User: The target is Rpo11, a subunit of archaeal DNA-directed RNA polymerase. The site is largely helical, with some strand and loop residues.

Target sequence: MKIQVLNHDKNVLEFKMIGERHTLPQLLKTELLANSEVEFVSYKLEHPLDNDSSFILKTKKTDPKKVLIETCKDIIKDLDNFEAAVKSLK

Starting minibinder, 91 residues: MSEEEEEELKEAIEALKKIADKAAKVAKELIKAADGDPEVAKLIESLFKNYDEDGDELEEEGEDNEELAQALGRQFLDMLATAIEILEKKN

This is the structural model for those sequences.
Amino acid sequence: MKIQVLNHDKNVLEFKMIGERHTLPQLLKTELLANSEVEFVSYKLEHPLDNDSSFILKTKKTDPKKVLIETCKDIIKDLDNFEAAVKSLK
Amino acid sequence: MSEEEEEELKEAIEALKKIADKAAKVAKELIKAADGDPEVAKLIESLFKNYDEDGDELEEEGEDNEELAQALGRQFLDMLATAIEILEKKN
């Protein structure tokens, strides 16, 4: 996966996830919507058959880069916990 | 853009890449667990079946992809929680 930053400002971050369609952007959107600092979050595929998605995050006060990093770290922790649980089975 | 802002943006980009890599590893572990345990295989099939029954009759890729992506994102988290509960009960 490659990331292309499309726009960034104090409260807006827009980027393209090259090689990611709906699965990862939808997970990010769902997790970000739970954060009270998120004012607006959405993603789209420019064309329905594209293999890339564009993502926009707008926050109220907190830097969108920091909100995104925090959310990503939480998701990674959940994935790490699940991976460890699966591996603890024989 | 300041050097500090550039570094924070780079950190955000790396975090996104790590999610994709970790999700792929988790998917491989789920497939491996399903091969070794029929109860896990049934659970995984049941979770995917429910999503397929809800949206598999929609043939429009653009609209079906958005509904499916919302369902998969939530389903992935629900699958993780459910699979952990089942695996813990077997231990």

Model: All structures and binding effects here are computed rather than measured, and may be mistaken. The starting binder has no reliable placement on the target, so its contacts are unknown.

User: Could you assess whether G62->R, in a binder loop, and E66->L, in helix 3, make a better or worse binder?

Model: Neither; predicted binding stays comparable. The placement remains uncertain, and the start is kept.

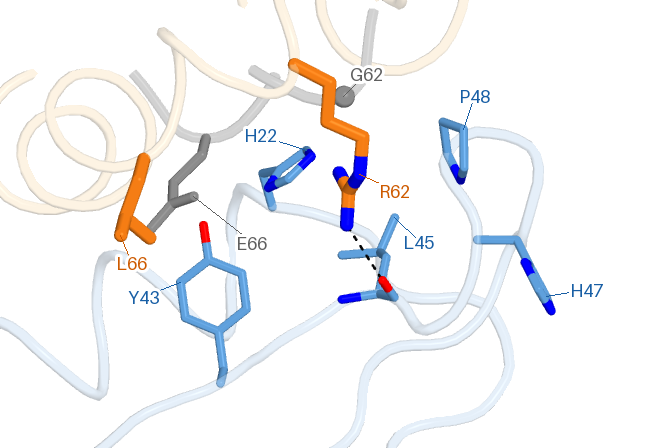
G62->R and E66->L near target H22, Y43 and L45, with old side chains gray, new ones orange and target residues blue. Throughout, dashed lines are the polar contacts of just the one model drawn; the text goes by what most predictions agree on, which may be fewer bonds.

User: With E11->Y in helix 1 and L87->Q in helix 3, would you call the binder stronger or weaker?

Model: Weaker, by prediction, so both are dropped. There are no dependable contacts to explain why.

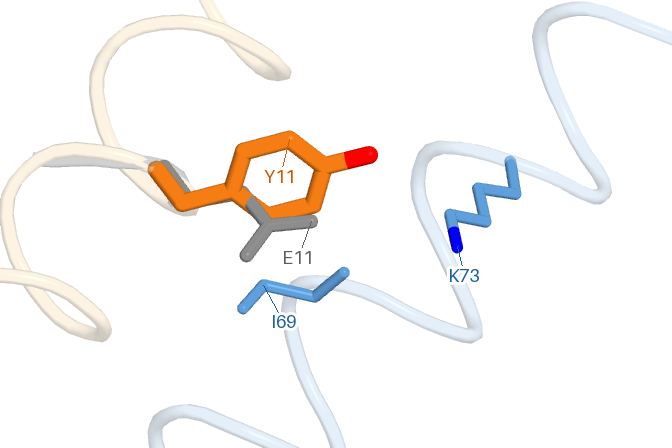
E11->Y with target I69 and K73.

User: Tell me plainly whether I84->D, in helix 3, helps or harms binding.

Model: Neither, really, as modelled. This variant also finds no clear position and is set aside.

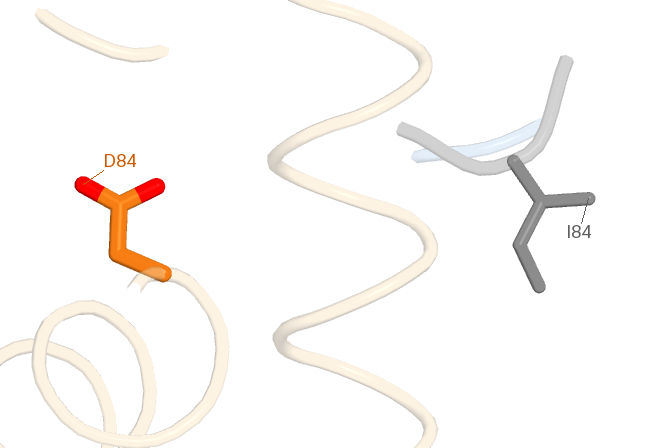
I84->D, with the old binder overlaid on the new pose.

User: Does L30->Y, in helix 1, make a better or worse binder?

Model: Neither; it is predicted to be comparable, with its docking still unresolved. L30 stays.

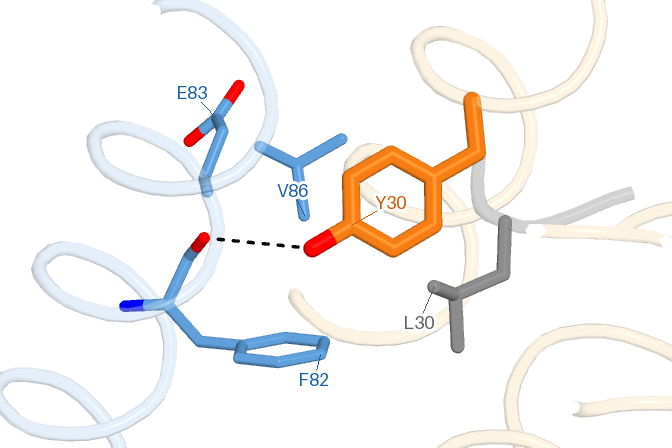
L30->Y with target F82, E83 and V86.

User: Would L16->S, in helix 1, leave it stronger or weaker?

Model: Weaker, as computed, so L16 stays. A small polar serine may sacrifice hydrophobic packing, though no trustworthy pose confirms that.

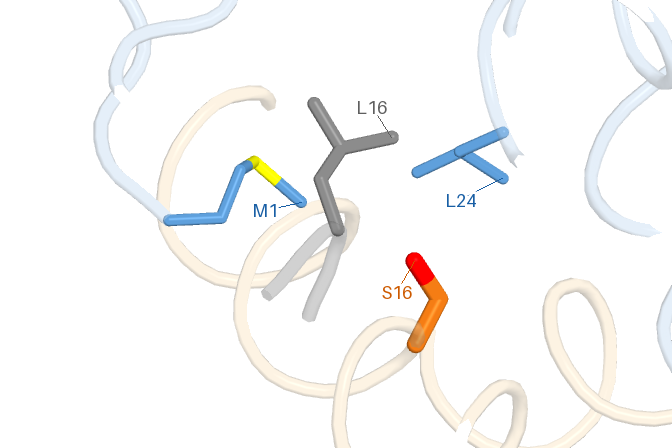
L16->S near target M1 and L24, with the old binder overlaid.

User: Does L87->V, in helix 3, help or harm?

Model: Neither, the prediction says. The valine makes no consistent target contact, and the start remains the best design so far.

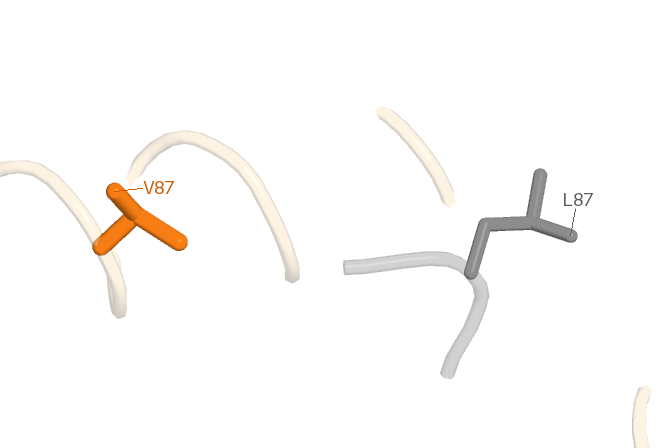
L87->V, with the old binder overlaid.

User: Is the binder better or worse with the loop edit D64->E?

Model: Better, by prediction, and this becomes the best design so far. Glutamate keeps the charge and adds reach, but has no lasting target contact, so contacts don't explain the gain. There is now a pose clear enough to describe.

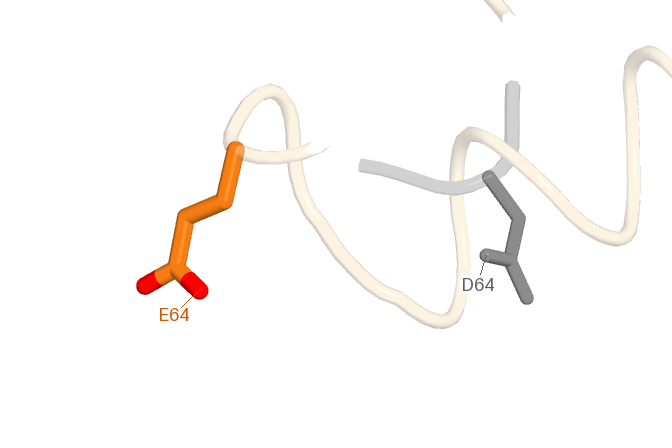
D64->E, with the old binder overlaid.

User: Binder V26, in helix 1, rests against target E83. Binder D56, in helix 2, forms a salt bridge with target R21 and hydrogen bonds with target H22. Would V26->K with D56->V bind more strongly or weakly?

Model: More weakly, as modelled, and neither is kept. K26 meets target V86, while V56 loses hold of the target. The pose shifts, rearranging contacts at the start of helix 1. Losing the aspartate's polar bonds is a plausible cause, but the lysine could contribute.

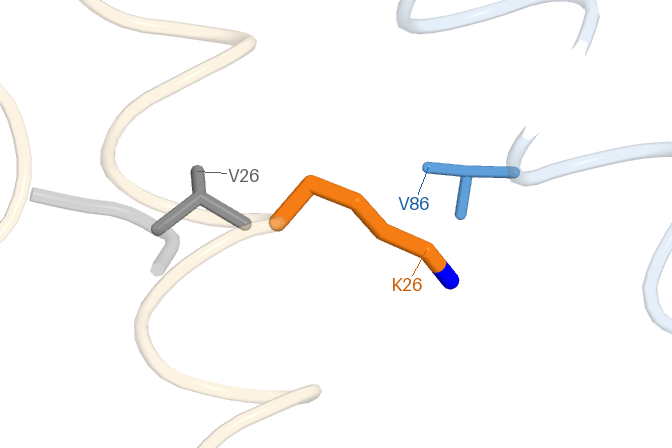
V26->K near target V86, with the old binder overlaid.

User: Binder I19, in helix 1, touches target L24, C72, I75 and I76; binder L77, in helix 3, touches target L27 and F82. Do I19->T and L77->Y help or harm?

Model: They are predicted to help, and both carry forward. The smaller T19 retains only target I75. Y77 keeps leucine's partners and adds packing and a hydrogen bond with target D78. Tyrosine may suit a hydrophobic patch with an acidic rim, though neither edit is tested alone.

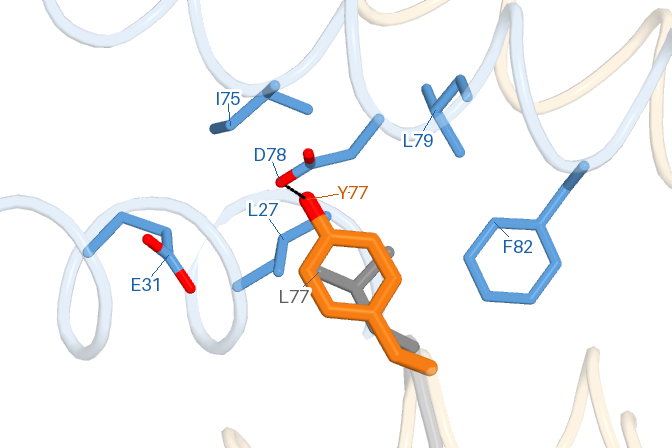
L77->Y with target L27, D78 and F82.

User: Binder K18, in helix 1, grazes target I76. Does K18->E make a better or worse binder?

Model: Neither; expected binding is comparable, and K18 stays. Glutamate also just brushes I76, suggesting that charge matters little here.

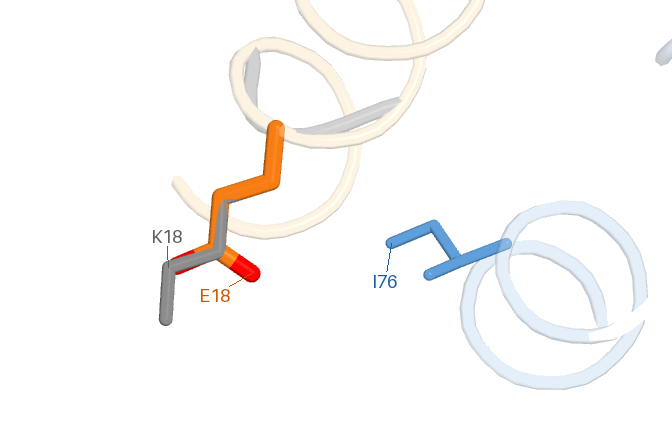
K18->E with target I76.

User: In helix 2, binder D52 forms a salt bridge with target R21. Binder E59 touches target H22 and L45, hydrogen bonding to the L45 backbone. Would you call D52->E with E59->Q stronger or weaker?

Model: Stronger, by prediction; both are kept. E52 retains the salt bridge, lies against target H22, and hydrogen bonds to the target's H22 and T23 backbone and T23 side chain. Q59 keeps its backbone bond and touches target K44 and L45. The longer acid may reach more partners, but the edits' effects can't be separated.

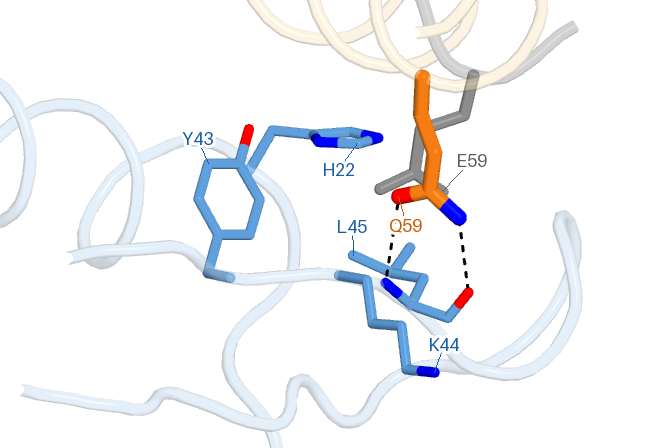
E59->Q with target H22, Y43, K44 and L45.

User: Binder E8, in helix 1, lies against target K65 and near the similarly charged target D63. Does E8->S help or harm?

Model: Neither, really, as computed, so E8 stays. Serine still touches K65 and removes the like-charge pairing, which suggests that repulsion costs little.

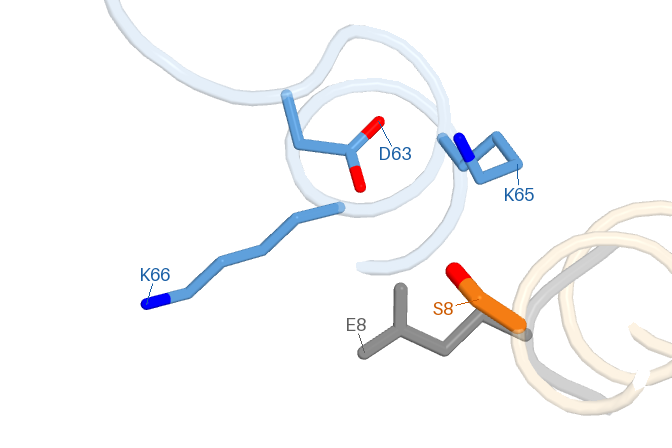
E8->S with target D63, K65 and K66.

User: Binder N91, at the chain's end, skims target K90. Is N91->Q better or worse?

Model: Neither; predicted binding is comparable, and N91 stays. Glutamine has no persistent partner, and new contacts elsewhere, with target K29 and T30, bring no evident benefit.

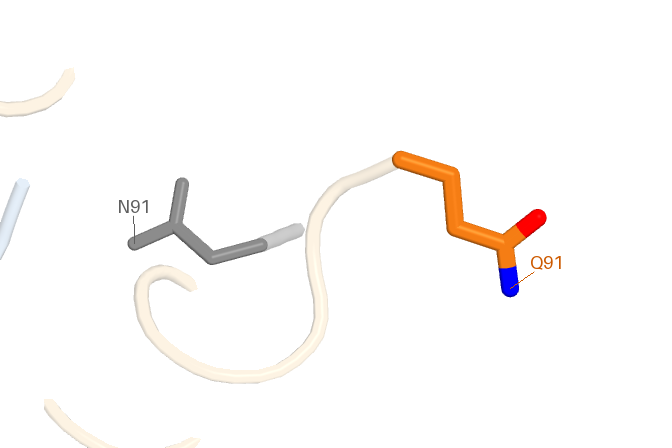
N91->Q, with the old binder overlaid.

User: In helix 1, binder L16 contacts target I3, F15, L68 and C72; binder V26 contacts target L79 and E83; binder E29 hardly reaches target V86 and K87. Would L16->M, V26->I and E29->R together be stronger or weaker?

Model: Stronger, as modelled, and all three carry forward. M16 keeps leucine's partners and adds target L28, while I26 keeps valine's. R29 settles against V86 and K87, despite sharing the latter's charge. Fuller packing along the helix is a likely reason, with no single edit isolated.

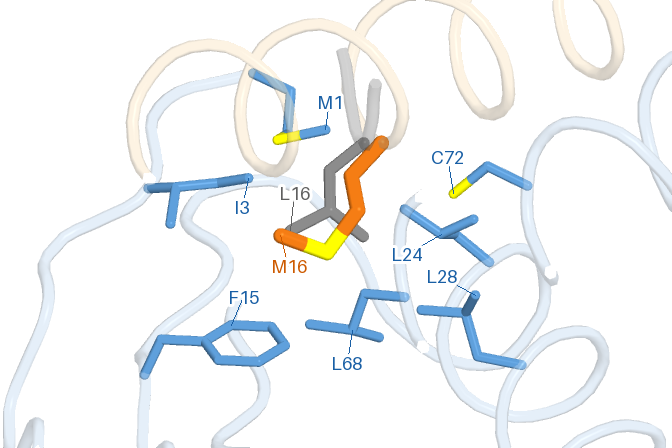
L16->M with target I3, F15, L28, L68 and C72.

User: Binder Y51, in helix 2, touches target H22 and hydrogen bonds to its backbone. Tell me plainly whether Y51->W helps or harms.

Model: It helps, by prediction, and is kept. Tryptophan gives up that bond but covers target H22, T23 and Q26. Elsewhere, binder Q59 gains contact with target Y43, and binder A69 a backbone hydrogen bond to target Q26. The broader ring's packing probably outweighs the lost bond.

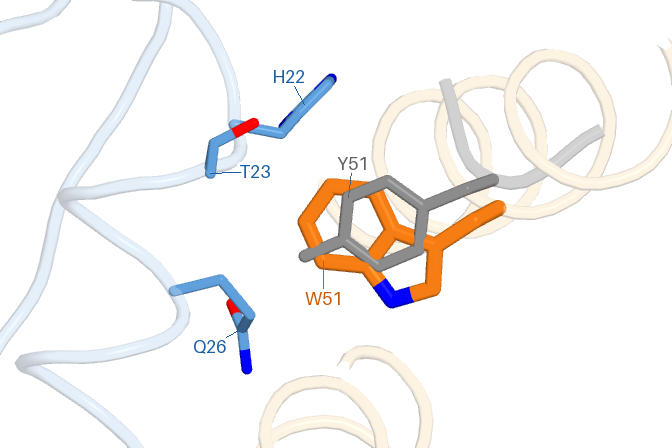
Y51->W with target H22, T23 and Q26.

User: Binder G55, in helix 2, only just meets target H22. Does G55->A make a better or worse binder?

Model: A better one, as computed, and the edit stays. Alanine sits against H22, although a few contacts elsewhere lapse, including binder D56's backbone bond to that histidine. The methyl group may fill a small gap, and alanine generally stabilizes helices relative to glycine.

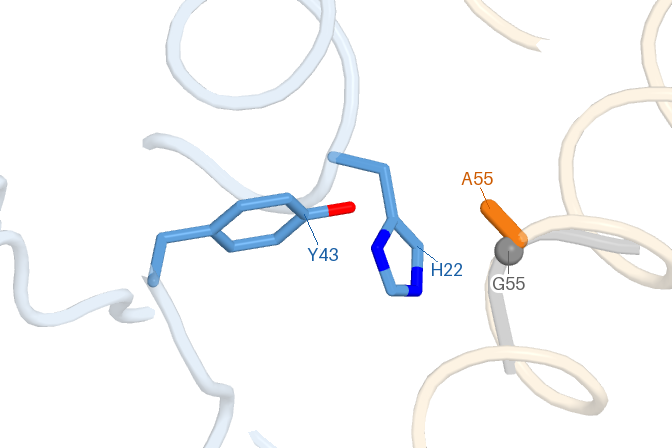
G55->A with target H22 and Y43.

User: Binder L9, in helix 1, contacts target V5, L13 and K65. Would L9->M be stronger or weaker?

Model: Neither; predicted binding is much as before, so L9 stays. Methionine keeps those partners and adds target H8, but leucine apparently fills the space well enough.

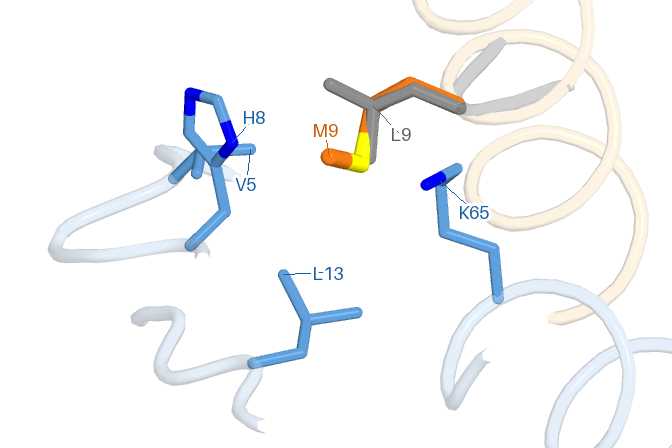
L9->M with target V5, H8, L13 and K65.

User: Which design is best overall?

Model: The one carrying D64->E, I19->T, L77->Y, D52->E, E59->Q, L16->M, V26->I, E29->R, Y51->W and G55->A. It is predicted to bind far better than the start, with a confidently modelled interface.

Its sequence: MSEEEEEELKEAIEAMKKTADKAAKIAKRLIKAADGDPEVAKLIESLFKNWEEDADELQEEGEENEELAQALGRQFYDMLATAIEILEKKN

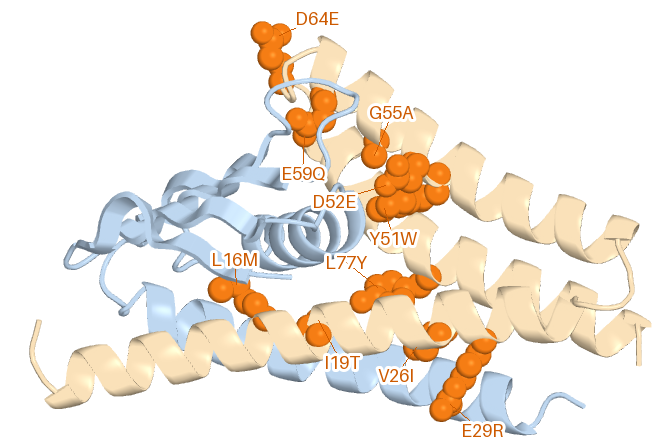
The whole complex, with the target pale blue, the binder pale orange and side chains changed from the start as orange spheres.

User: What does this target want from a binder?

Model: The predictions favor hydrophobic packing from helices 1 and 3. Binder L9 and M16 reach target strand residues, M16 and T19 meet the helix bearing target C72 and I75, and binder I26 and Y77 meet target L79. Y77 also covers target L27 and F82, although its hydrogen bond to target D78 is absent from the final model.

Around target R21 and H22, they favor a broad aromatic at binder position 51 and alanine at 55, each supported by a lone edit, plus acids at 52 and 56 to pair with the arginine. Binder Q59 adds a hydrogen bond to the nearby target backbone. Glutamate at binder 64 is favored too, for no visible reason.

They disfavor serine at binder 16, where leucine or methionine fares better. They also disfavor V26->K with D56->V, and E11->Y with L87->Q, though those warnings apply only to the pairs.